# A nanobody against a Capitella teleta CARD protein

The target is a CARD domain-containing protein from the annelid Capitella teleta, and the sequence used may cover just one domain. The site spans several helices and their adjoining loops, with basic, acidic and nonpolar side chains close together. All structures here are computed, and every binding outcome is inferred from them rather than measured.

Target sequence: MTFGCLGASQSLRLRILQSRGNMPLLSEQRKQILNVKRVELVESIQLHGLWSLLRSRKILTRPDEDRIKLNRTPFEQVCELLDHLEKRTDRDYDAFCECLKEDNQGYLVTDILLHGA

Starting nanobody: EVQLQESGGGLVQAGGSLRLSCAASGRTFSIDAMGWFRQAPGKEREFVAEIVLDSGYTYYADSVKGRFTISRDNAKNTVYLQMNSLKPEDTAVYYCAAQGEDGYDYVYWGQGTQVTVSS

Folding the sequences together gives this model.
């Protein structure tokens, strides 16, 4: 009944795990923050000074930045950025918080992203 | 392609220090970041530290934060892992790894160097 037809799927899963190097995926608590506070984040995040910081900390690659910038409005661009972060790692979330602090948007970290931690 | 060669592993007593080196060769202009991973017997390979080569930004696993320092010498295409206050739990094969351009995955891997920390 059970067969080795899962062999190719298992091989792909192993490659994904090896290529990611076991970096922790974004925690469920942080995914919840991004989803529950989405409107506040979309309305408050200013992208202008943030792009170079996001690239320098390798939160975004060039193709990802180009893809996000294809959206016509800053609000849509922030939406895409948040969707990107949700799919990434705790490392990327931490680095994003540091980018906001460096770009004088640190209040978003203390008020929203860390729940006042 | 890119080749990575680790060196500096060995046997050290708990509380001691060790410095690992990783030299990159080949198409090194195509790598954006380098890092260290480790694997103890019977365990999954785990992230230790990374450095983004252009910016110098670093990130560390919680288990090594404050004890390990990653650094770079871009002129030599080399990264270093300074490991201080070593514990028996740090015993593992340490692998150097690198991310290619325009990607997030560590796709280049060295052969590994053994670090053994005795009680």
């Amino acid at each position: 009944m059970t067969f080795g037809c899962l062999g190719a799927s298992q091989s792909l899963r192993l490659r994904i795990l090896q290529s990611r190097g076991n970096m922790p995926l974004l925690s469920e608590q942080r995914k919840q923050i991004l989803n529950v506070k989405r409107v506040e984040l979309v309305e408050s995040i200013q992208l202008h000074g943030l792009w170079s910081l996001l690239r320098s900390r390798k939160i975004l690659t060039r193709p990802d930045e180009d893809r996000i910038k294809l959206n016509r409005t800053p609000f849509e661009q922030v939406c895409e950025l948040l969707d990107h972060l949700e799919k990434r790692t705790d490392r990327d979330y931490d680095a994003f918080c540091e980018c906001l602090k460096e770009d004088n948007q640190g209040y978003l970290v203390t008020d929203i992203l860390l729940h006042g931690a | 392609e890119v080749q990575l060669q680790e060196s500096g592993g060995g046997l050290v007593q708990a509380g001691g220090s060790l410095r690992l080196s990783c030299a990159a060769s080949g198409r090194t202009f195509s790598i954006d970041a380098m890092g260290w991973f480790r694997q103890a017997p019977g365990k999954e390979r785990e992230f230790v530290a990374e450095i983004v080569l252009d910016s110098g930004y670093t990130y560390y696993a919680d288990s090594v934060k404050g004890r390990f320092t990653i650094s770079r010498d871009n002129a030599k295409n080399t990264v270093y892992l300074q490991m201080n206050s070593l514990k028996p739990e740090d015993t593992a094969v340490y692998y150097c790894a690198a991310q290619g351009e325009d990607g997030y995955d560590y796709v280049y891997w060295g052969q590994g160097t053994q670090v053994t920390v005795s009680s």

Numbering runs sequentially along each chain, with no antibody scheme. In the starting model, binder D32 in CDR1 and Q99 and G103 in CDR3 gather around target K58. From CDR2, E50 and Y59 meet target R91, S55 contacts target S56, and Y57 lies against target R57. Binder Y104 reaches from CDR3 to the surface around target L60, D64 and R88.

## CDR2 and the far end of CDR3

With E50->W/Y59->V in the binder's CDR2, predicted affinity drops far below that of the starting design. E50 forms a salt bridge with target R91 while Y59 rests against the same arginine. Tryptophan removes the charge, valine shortens the neighbouring side chain, and the mutant has no reliable placement on the target. Weaker support for R91 is a plausible cause, though the two effects cannot be separated.

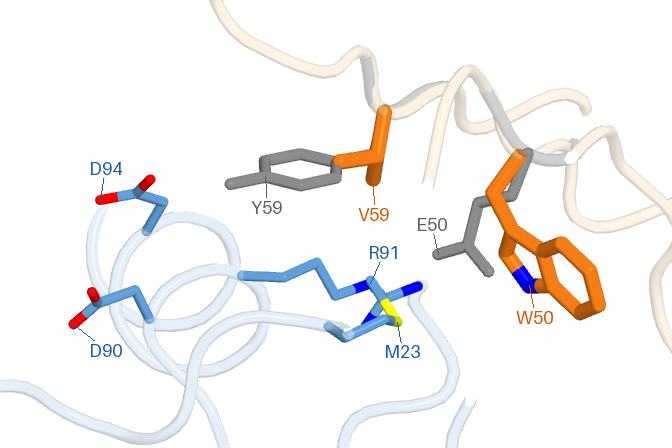
E50->W/Y59->V is overlaid on the earlier pose near target M23, R91 and D94, with old side chains gray, new ones orange and target residues blue. Dashes in these pictures mark polar contacts in a single prediction; the text counts only contacts that most of the models share.

Y106->D in CDR3 is predicted to be highly detrimental relative to the starting design, which is still the current lead. The tyrosine only grazes target S19, yet with aspartate no convincing complex emerges. So faint a contact does not explain the loss; the ring may help shape CDR3 itself.

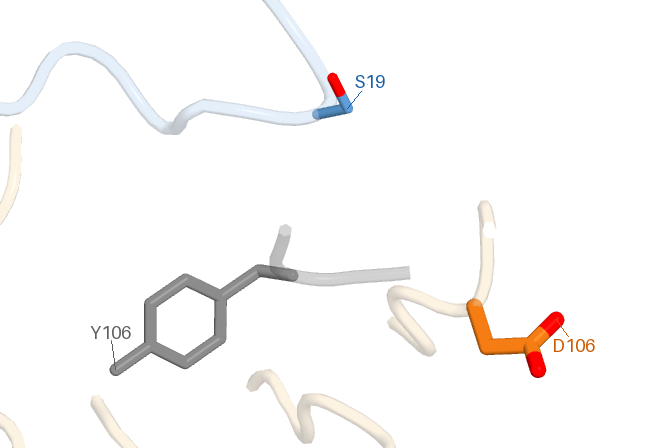
Y106->D is overlaid on the earlier pose beside target S19.

The binder bearing Y104->R is expected to engage the target less tightly than the current lead. The tyrosine nestles among target L60, T61, D64, H84 and R88, hydrogen bonding to D64 and the T61 backbone. Arginine makes a salt bridge with D64, but gives up that packing and brings positive charge near R88. The pose shifts, binder S55 lets go of target S56, and binder Q99 loses its hydrogen bond to target K58. The new charge pair apparently cannot make up for all this.

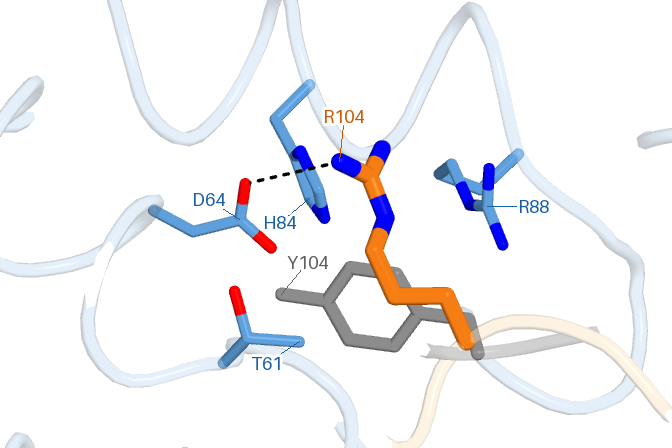
Y104->R is shown among target T61, D64, H84 and R88, with the old binder overlaid on the new pose.

For V52->T in CDR2, predicted affinity stays about level. Valine brushes target S56, K58 and R91, whereas the similarly sized threonine settles against K58. Packing is lost between binder S55 and target S56 and between binder D102 and target P63, perhaps cancelling the gain. The starting design remains the lead.

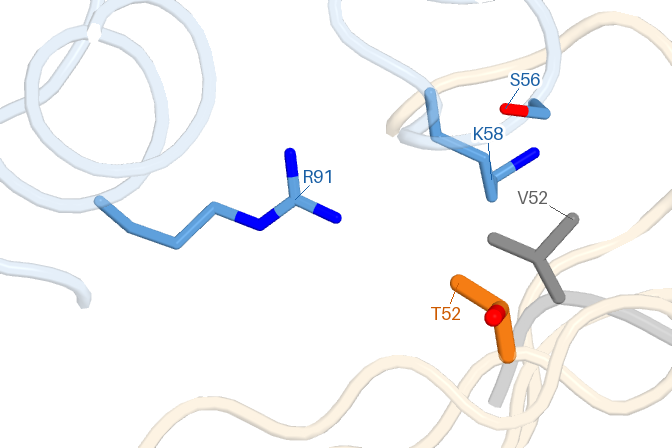
V52->T is shown with target S56, K58 and R91.

The Y57->E mutant is predicted to bind far worse. The binder's tyrosine lies against target R57, and although glutamate might seem a natural partner for arginine, the mutant finds no dependable pose. This suggests that the broad face of a ring is more useful here than an opposite charge.

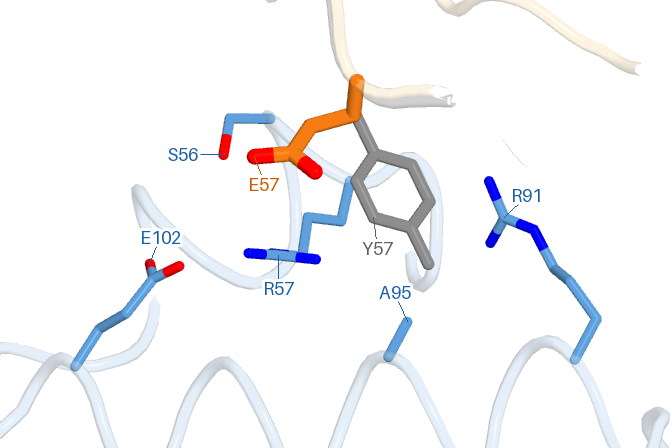
Y57->E is overlaid on the earlier pose near target S56, R57, R91 and A95.

With V52->I/D102->S, computed affinity increases, and this mutant becomes the current lead. Isoleucine keeps valine's glancing contacts and extends them to target R57, while serine in CDR3 sits against target P63 as aspartate did. These small differences hardly explain the gain. Extra nonpolar bulk or the removal of a charge could contribute, but neither is tested alone.

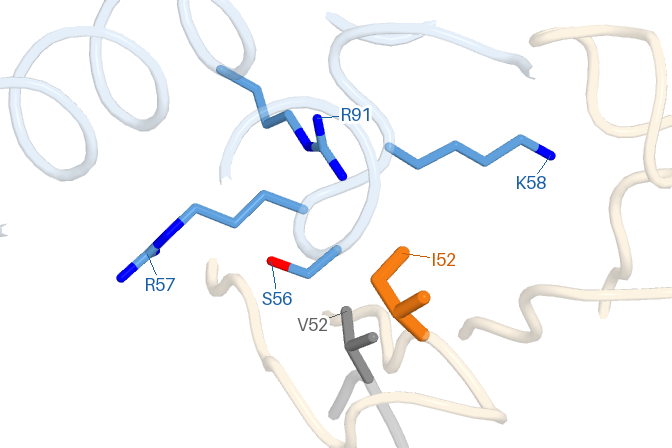
V52->I is shown with target S56, R57, K58 and R91.

E50->L is likely, on the prediction, to be very damaging to binding. Leucine is near glutamate in size but cannot form its salt bridge with target R91, and the nanobody can no longer be placed with confidence. Because this substitution stands alone, it points more directly to a need for the carboxylate.

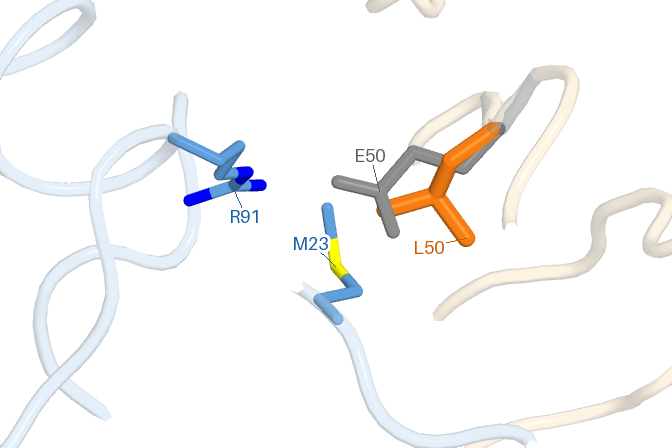
E50->L is overlaid on the earlier pose beside target M23 and R91.

## Around the target's K58 loop

The binder carrying E101->Q/Y104->H in CDR3 is modelled as engaging the target more tightly, and takes over as the current lead. Glutamine skims target K58 and T61 just as glutamate did. Histidine retains the packing against target L60, T61 and R88 and the hydrogen bond to D64, although the packing against D64 and H84 and the bond to the T61 backbone go. A smaller polar ring seems sufficient here, but the contacts do not show why the pair is better or which substitution is responsible.

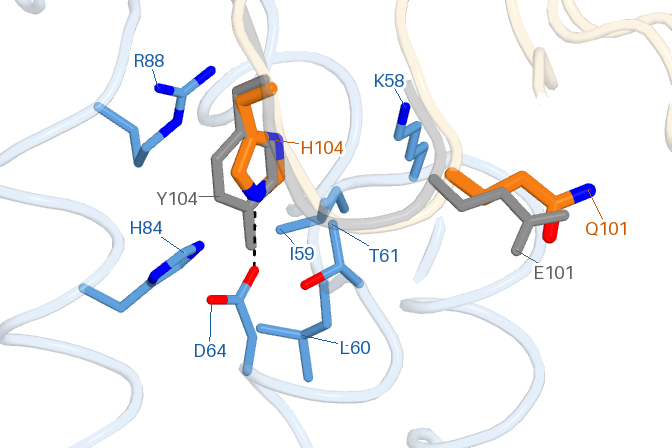
E101->Q/Y104->H is shown with target K58, L60, T61, D64, H84 and R88.

For D32->Y/G103->Q, predicted affinity falls steeply. Tyrosine still leans on target K58 and adds a hydrogen bond to the backbone of target R55, but the aspartate's salt bridge to K58 is gone. Glutamine loses the glycine's backbone hydrogen bond to that lysine and only brushes target T61. Binder G100 also loses the backbone bond it makes to K58 in the lead, and binder H104 comes off target L60. A new salt bridge to K58 from binder E50, with packing from I52 and Q99, seems a poor replacement for the original arrangement.

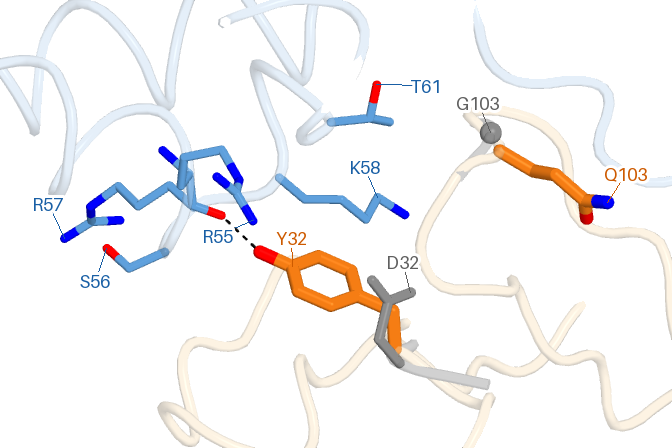
D32->Y/G103->Q is shown with target R55, S56, R57, K58 and T61.

## CDR2 and the target's arginines

E50->L, now made on the lead that carries Q101 and H104, is again predicted to bind far worse. Here the glutamate rests against target M23 as well as pairing with R91. Leucine could in principle suit a methionine, yet no trustworthy pose results, which strengthens the inference that the charge matters.

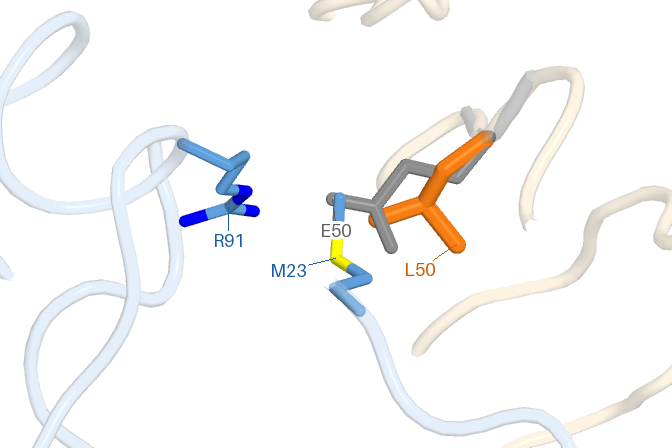
E50->L is superimposed on the earlier pose, with target M23 and R91 drawn.

With I52->L/Y57->R, computed affinity decreases sharply. In the lead, binder I52 makes only light contacts, while Y57 lies across target S56 and R57. The mutant has no well-defined binding position. Swapping a ring for a positive charge beside target R57 is the obvious suspect, but the altered branching at binder position 52 may share the blame.

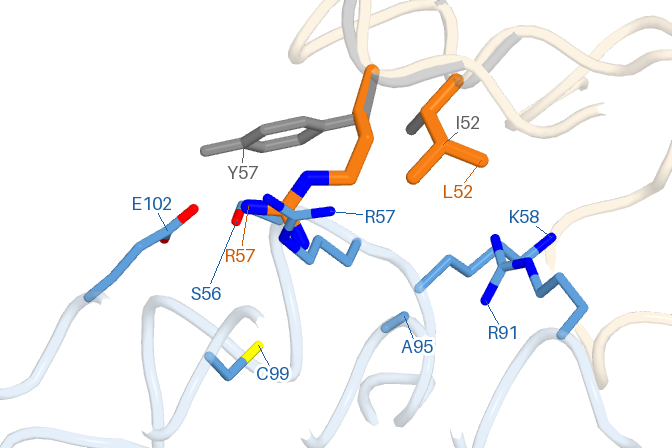
I52->L/Y57->R is overlaid on the earlier pose near target S56, R57, K58 and R91.

## CDR3 and CDR1

S102->G is expected to be strongly detrimental relative to the current lead. Serine only grazes target T61 and P63, and glycine keeps just the touch on T61. The larger changes lie elsewhere: binder G100 loses its backbone bond to target K58, and binder S55 loses its packing and hydrogen bond with target S56. In exchange, binder I52 meets K58 and H104 hydrogen bonds to target R88. Another glycine between G100 and G103 may leave CDR3 too flexible to hold its shape.

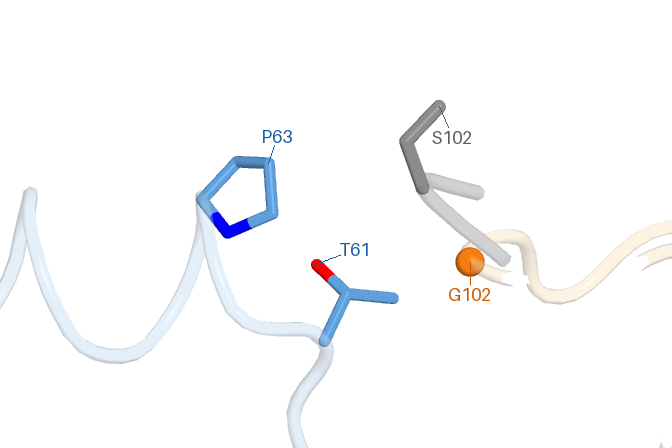
S102->G is shown beside target T61 and P63.

The binder bearing H104->E is predicted to hold the target far less tightly. Histidine fits against target L60, T61 and R88 and hydrogen bonds to D64, whereas the glutamate mutant cannot be positioned reliably. An acid would probably repel D64, however attractive R88 might be. Together with the arginine result, this suggests that a patch bearing both charges prefers a largely neutral ring that can hydrogen bond.

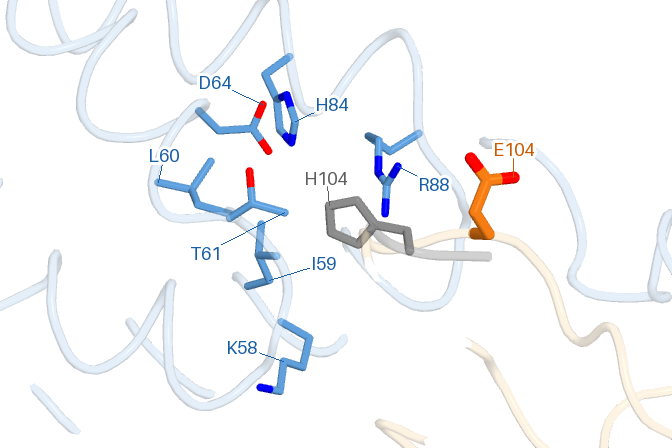
H104->E is shown with target L60, T61, D64, H84 and R88.

For D32->V/S102->Q, modelled affinity falls a long way. Valine stays against target K58 but cannot form the salt bridge, and glutamine makes no lasting contact where serine brushed target T61 and P63. Binder Q99 loses its hydrogen bond to K58, and S55 parts from target S56. Binder I52 gains packing on K58 and framework R45 a backbone bond to target N22, without rescuing the design. The missing acid is a reasonable explanation, although position 102 has already proved sensitive alone.

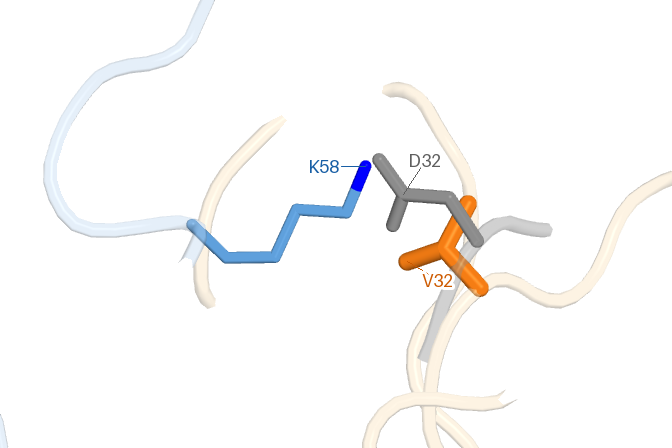
D32->V is shown against target K58.

The D32->V/G103->D mutant also binds far worse in the prediction. Valine again forfeits the salt bridge to target K58, and the new aspartate does not take it over: it merely skims target T61, and the glycine's backbone bond to K58 disappears. Binder S55 leaves target S56 and framework F37 leaves target G21, although binder I52 and H104 gain contacts with K58 and R88 respectively. An acid apparently needs the right location, and position 103 may need a backbone shape that glycine adopts most easily.

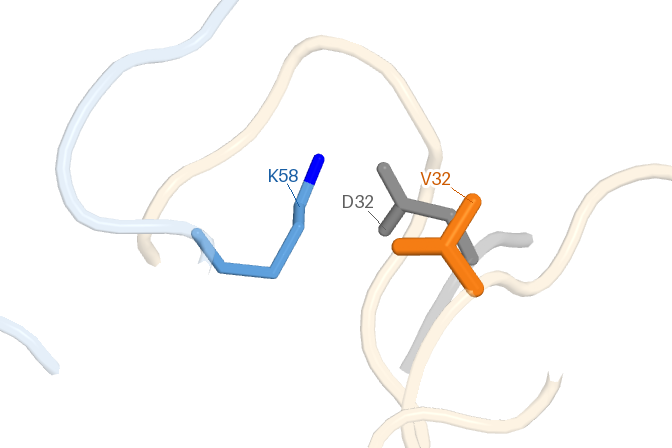
D32->V is drawn with target K58 alongside.

With Q99->D, predicted affinity is greatly decreased. The glutamine's hydrogen bond to target K58 becomes a salt bridge, binder I52 packs against the lysine, and binder R45 gains a backbone bond to target N22. However, binder G100 loses its backbone bond to K58, and S55 loses its hold on target S56. The shorter, charged side chain may draw the lysine, already paired with binder D32, out of the geometry its other partners need.

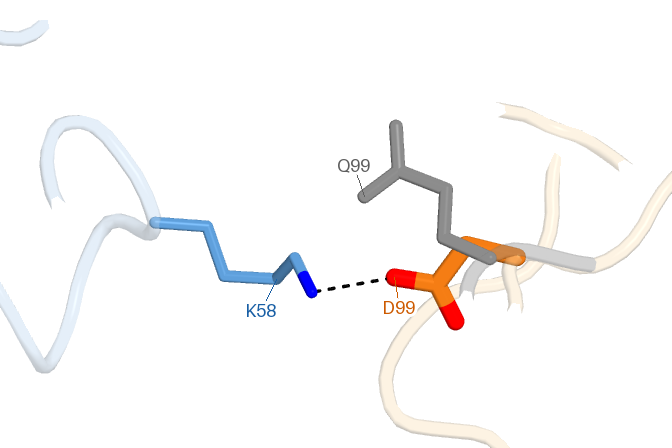
Q99->D is shown beside target K58.

## Binder position 57 and the facing helices

Y57->W is predicted to benefit binding, and this mutant becomes the current lead. Tyrosine lies against target S56 and R57. Tryptophan keeps R57, reaches across to target R91 and A95, and hydrogen bonds to target E98. Nearby, binder Y59 trades target A95 for packing against M23 and D94 and a hydrogen bond to D94, while binder W109 comes off target R20. The indole probably helps by spanning neighbouring helices while offering its NH to an acid.

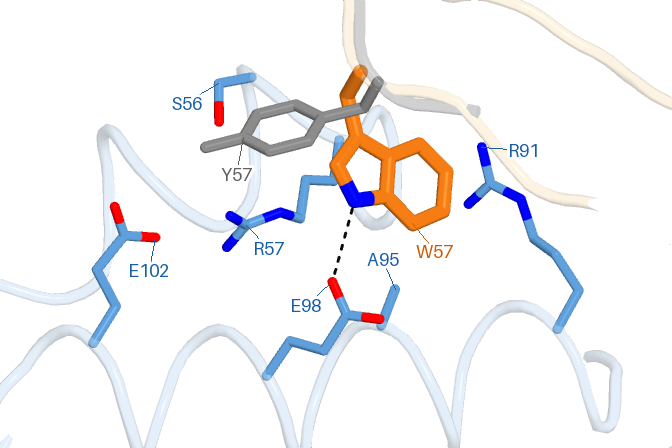
Y57->W is shown with target S56, R57, R91, A95 and E98.

The binder bearing W57->T is expected to engage the target much less tightly than the current lead. Threonine is too small to reproduce the indole's reach from target R57 to A95 and E98, and no credible complex is found. As with the glutamate and arginine mutants, the result fits a need for a large aromatic surface here.

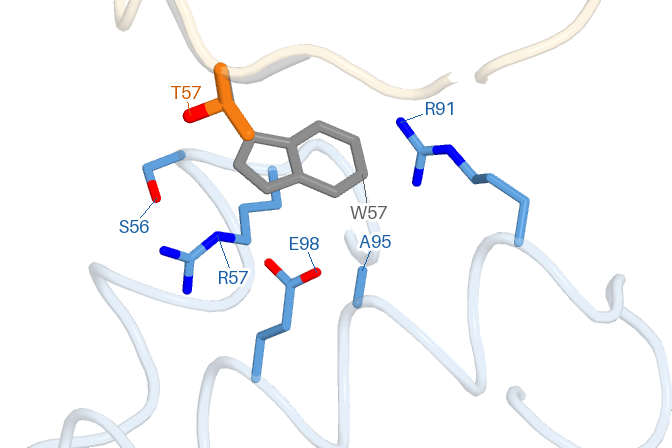
W57->T is overlaid on the earlier pose near target R57, R91, A95 and E98.

## The interface as a whole

The best design carries V52->I/Y57->W/E101->Q/D102->S/Y104->H. It is predicted to bind far better than the starting nanobody, and its interface is modelled with confidence.

Final sequence: EVQLQESGGGLVQAGGSLRLSCAASGRTFSIDAMGWFRQAPGKEREFVAEIILDSGWTYYADSVKGRFTISRDNAKNTVYLQMNSLKPEDTAVYYCAAQGQSGHDYVYWGQGTQVTVSS

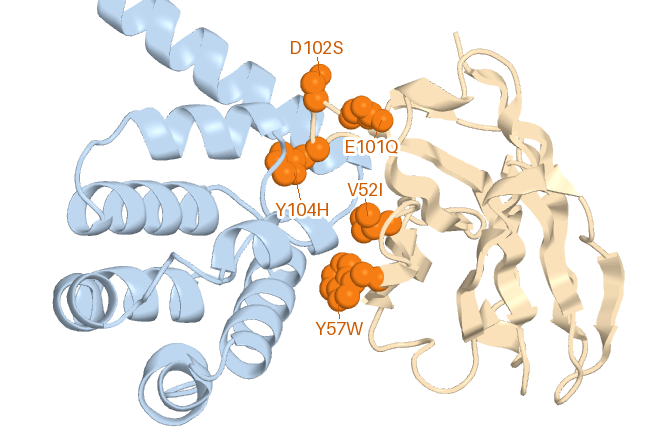
The final complex is shown with the target pale blue, the binder pale orange and the side chains that differ from the start as orange spheres.

On the target's helical face, the predictions favor glutamate at binder position 50 to pair with target R91, and a large aromatic residue at binder position 57, with tryptophan the best of those tried. Binder Y59 supports this patch, while framework F37 and F47 cover target G21 to M23.

Around target K58, they favor keeping the binder's whole polar arrangement: an acid at 32, a neutral amide at 99, and the backbones of G100 and G103. The neighbouring contact between binder S55 and target S56 is lost in many of the poorer mutants. At binder position 104, the preference is for a hydrogen-bonding ring, histidine or tyrosine, between target D64 and R88. Binder positions 52 and 101 appear to tolerate some conservative changes.

The predictions argue against removing the binder's acids at 32 and 50, replacing its rings at 57 and 104 with charged side chains, or adding an acid at 99 simply because a lysine is near. They also favor retaining binder S102 and Y106, which make little contact with the target but may hold CDR3 in the shape this site needs.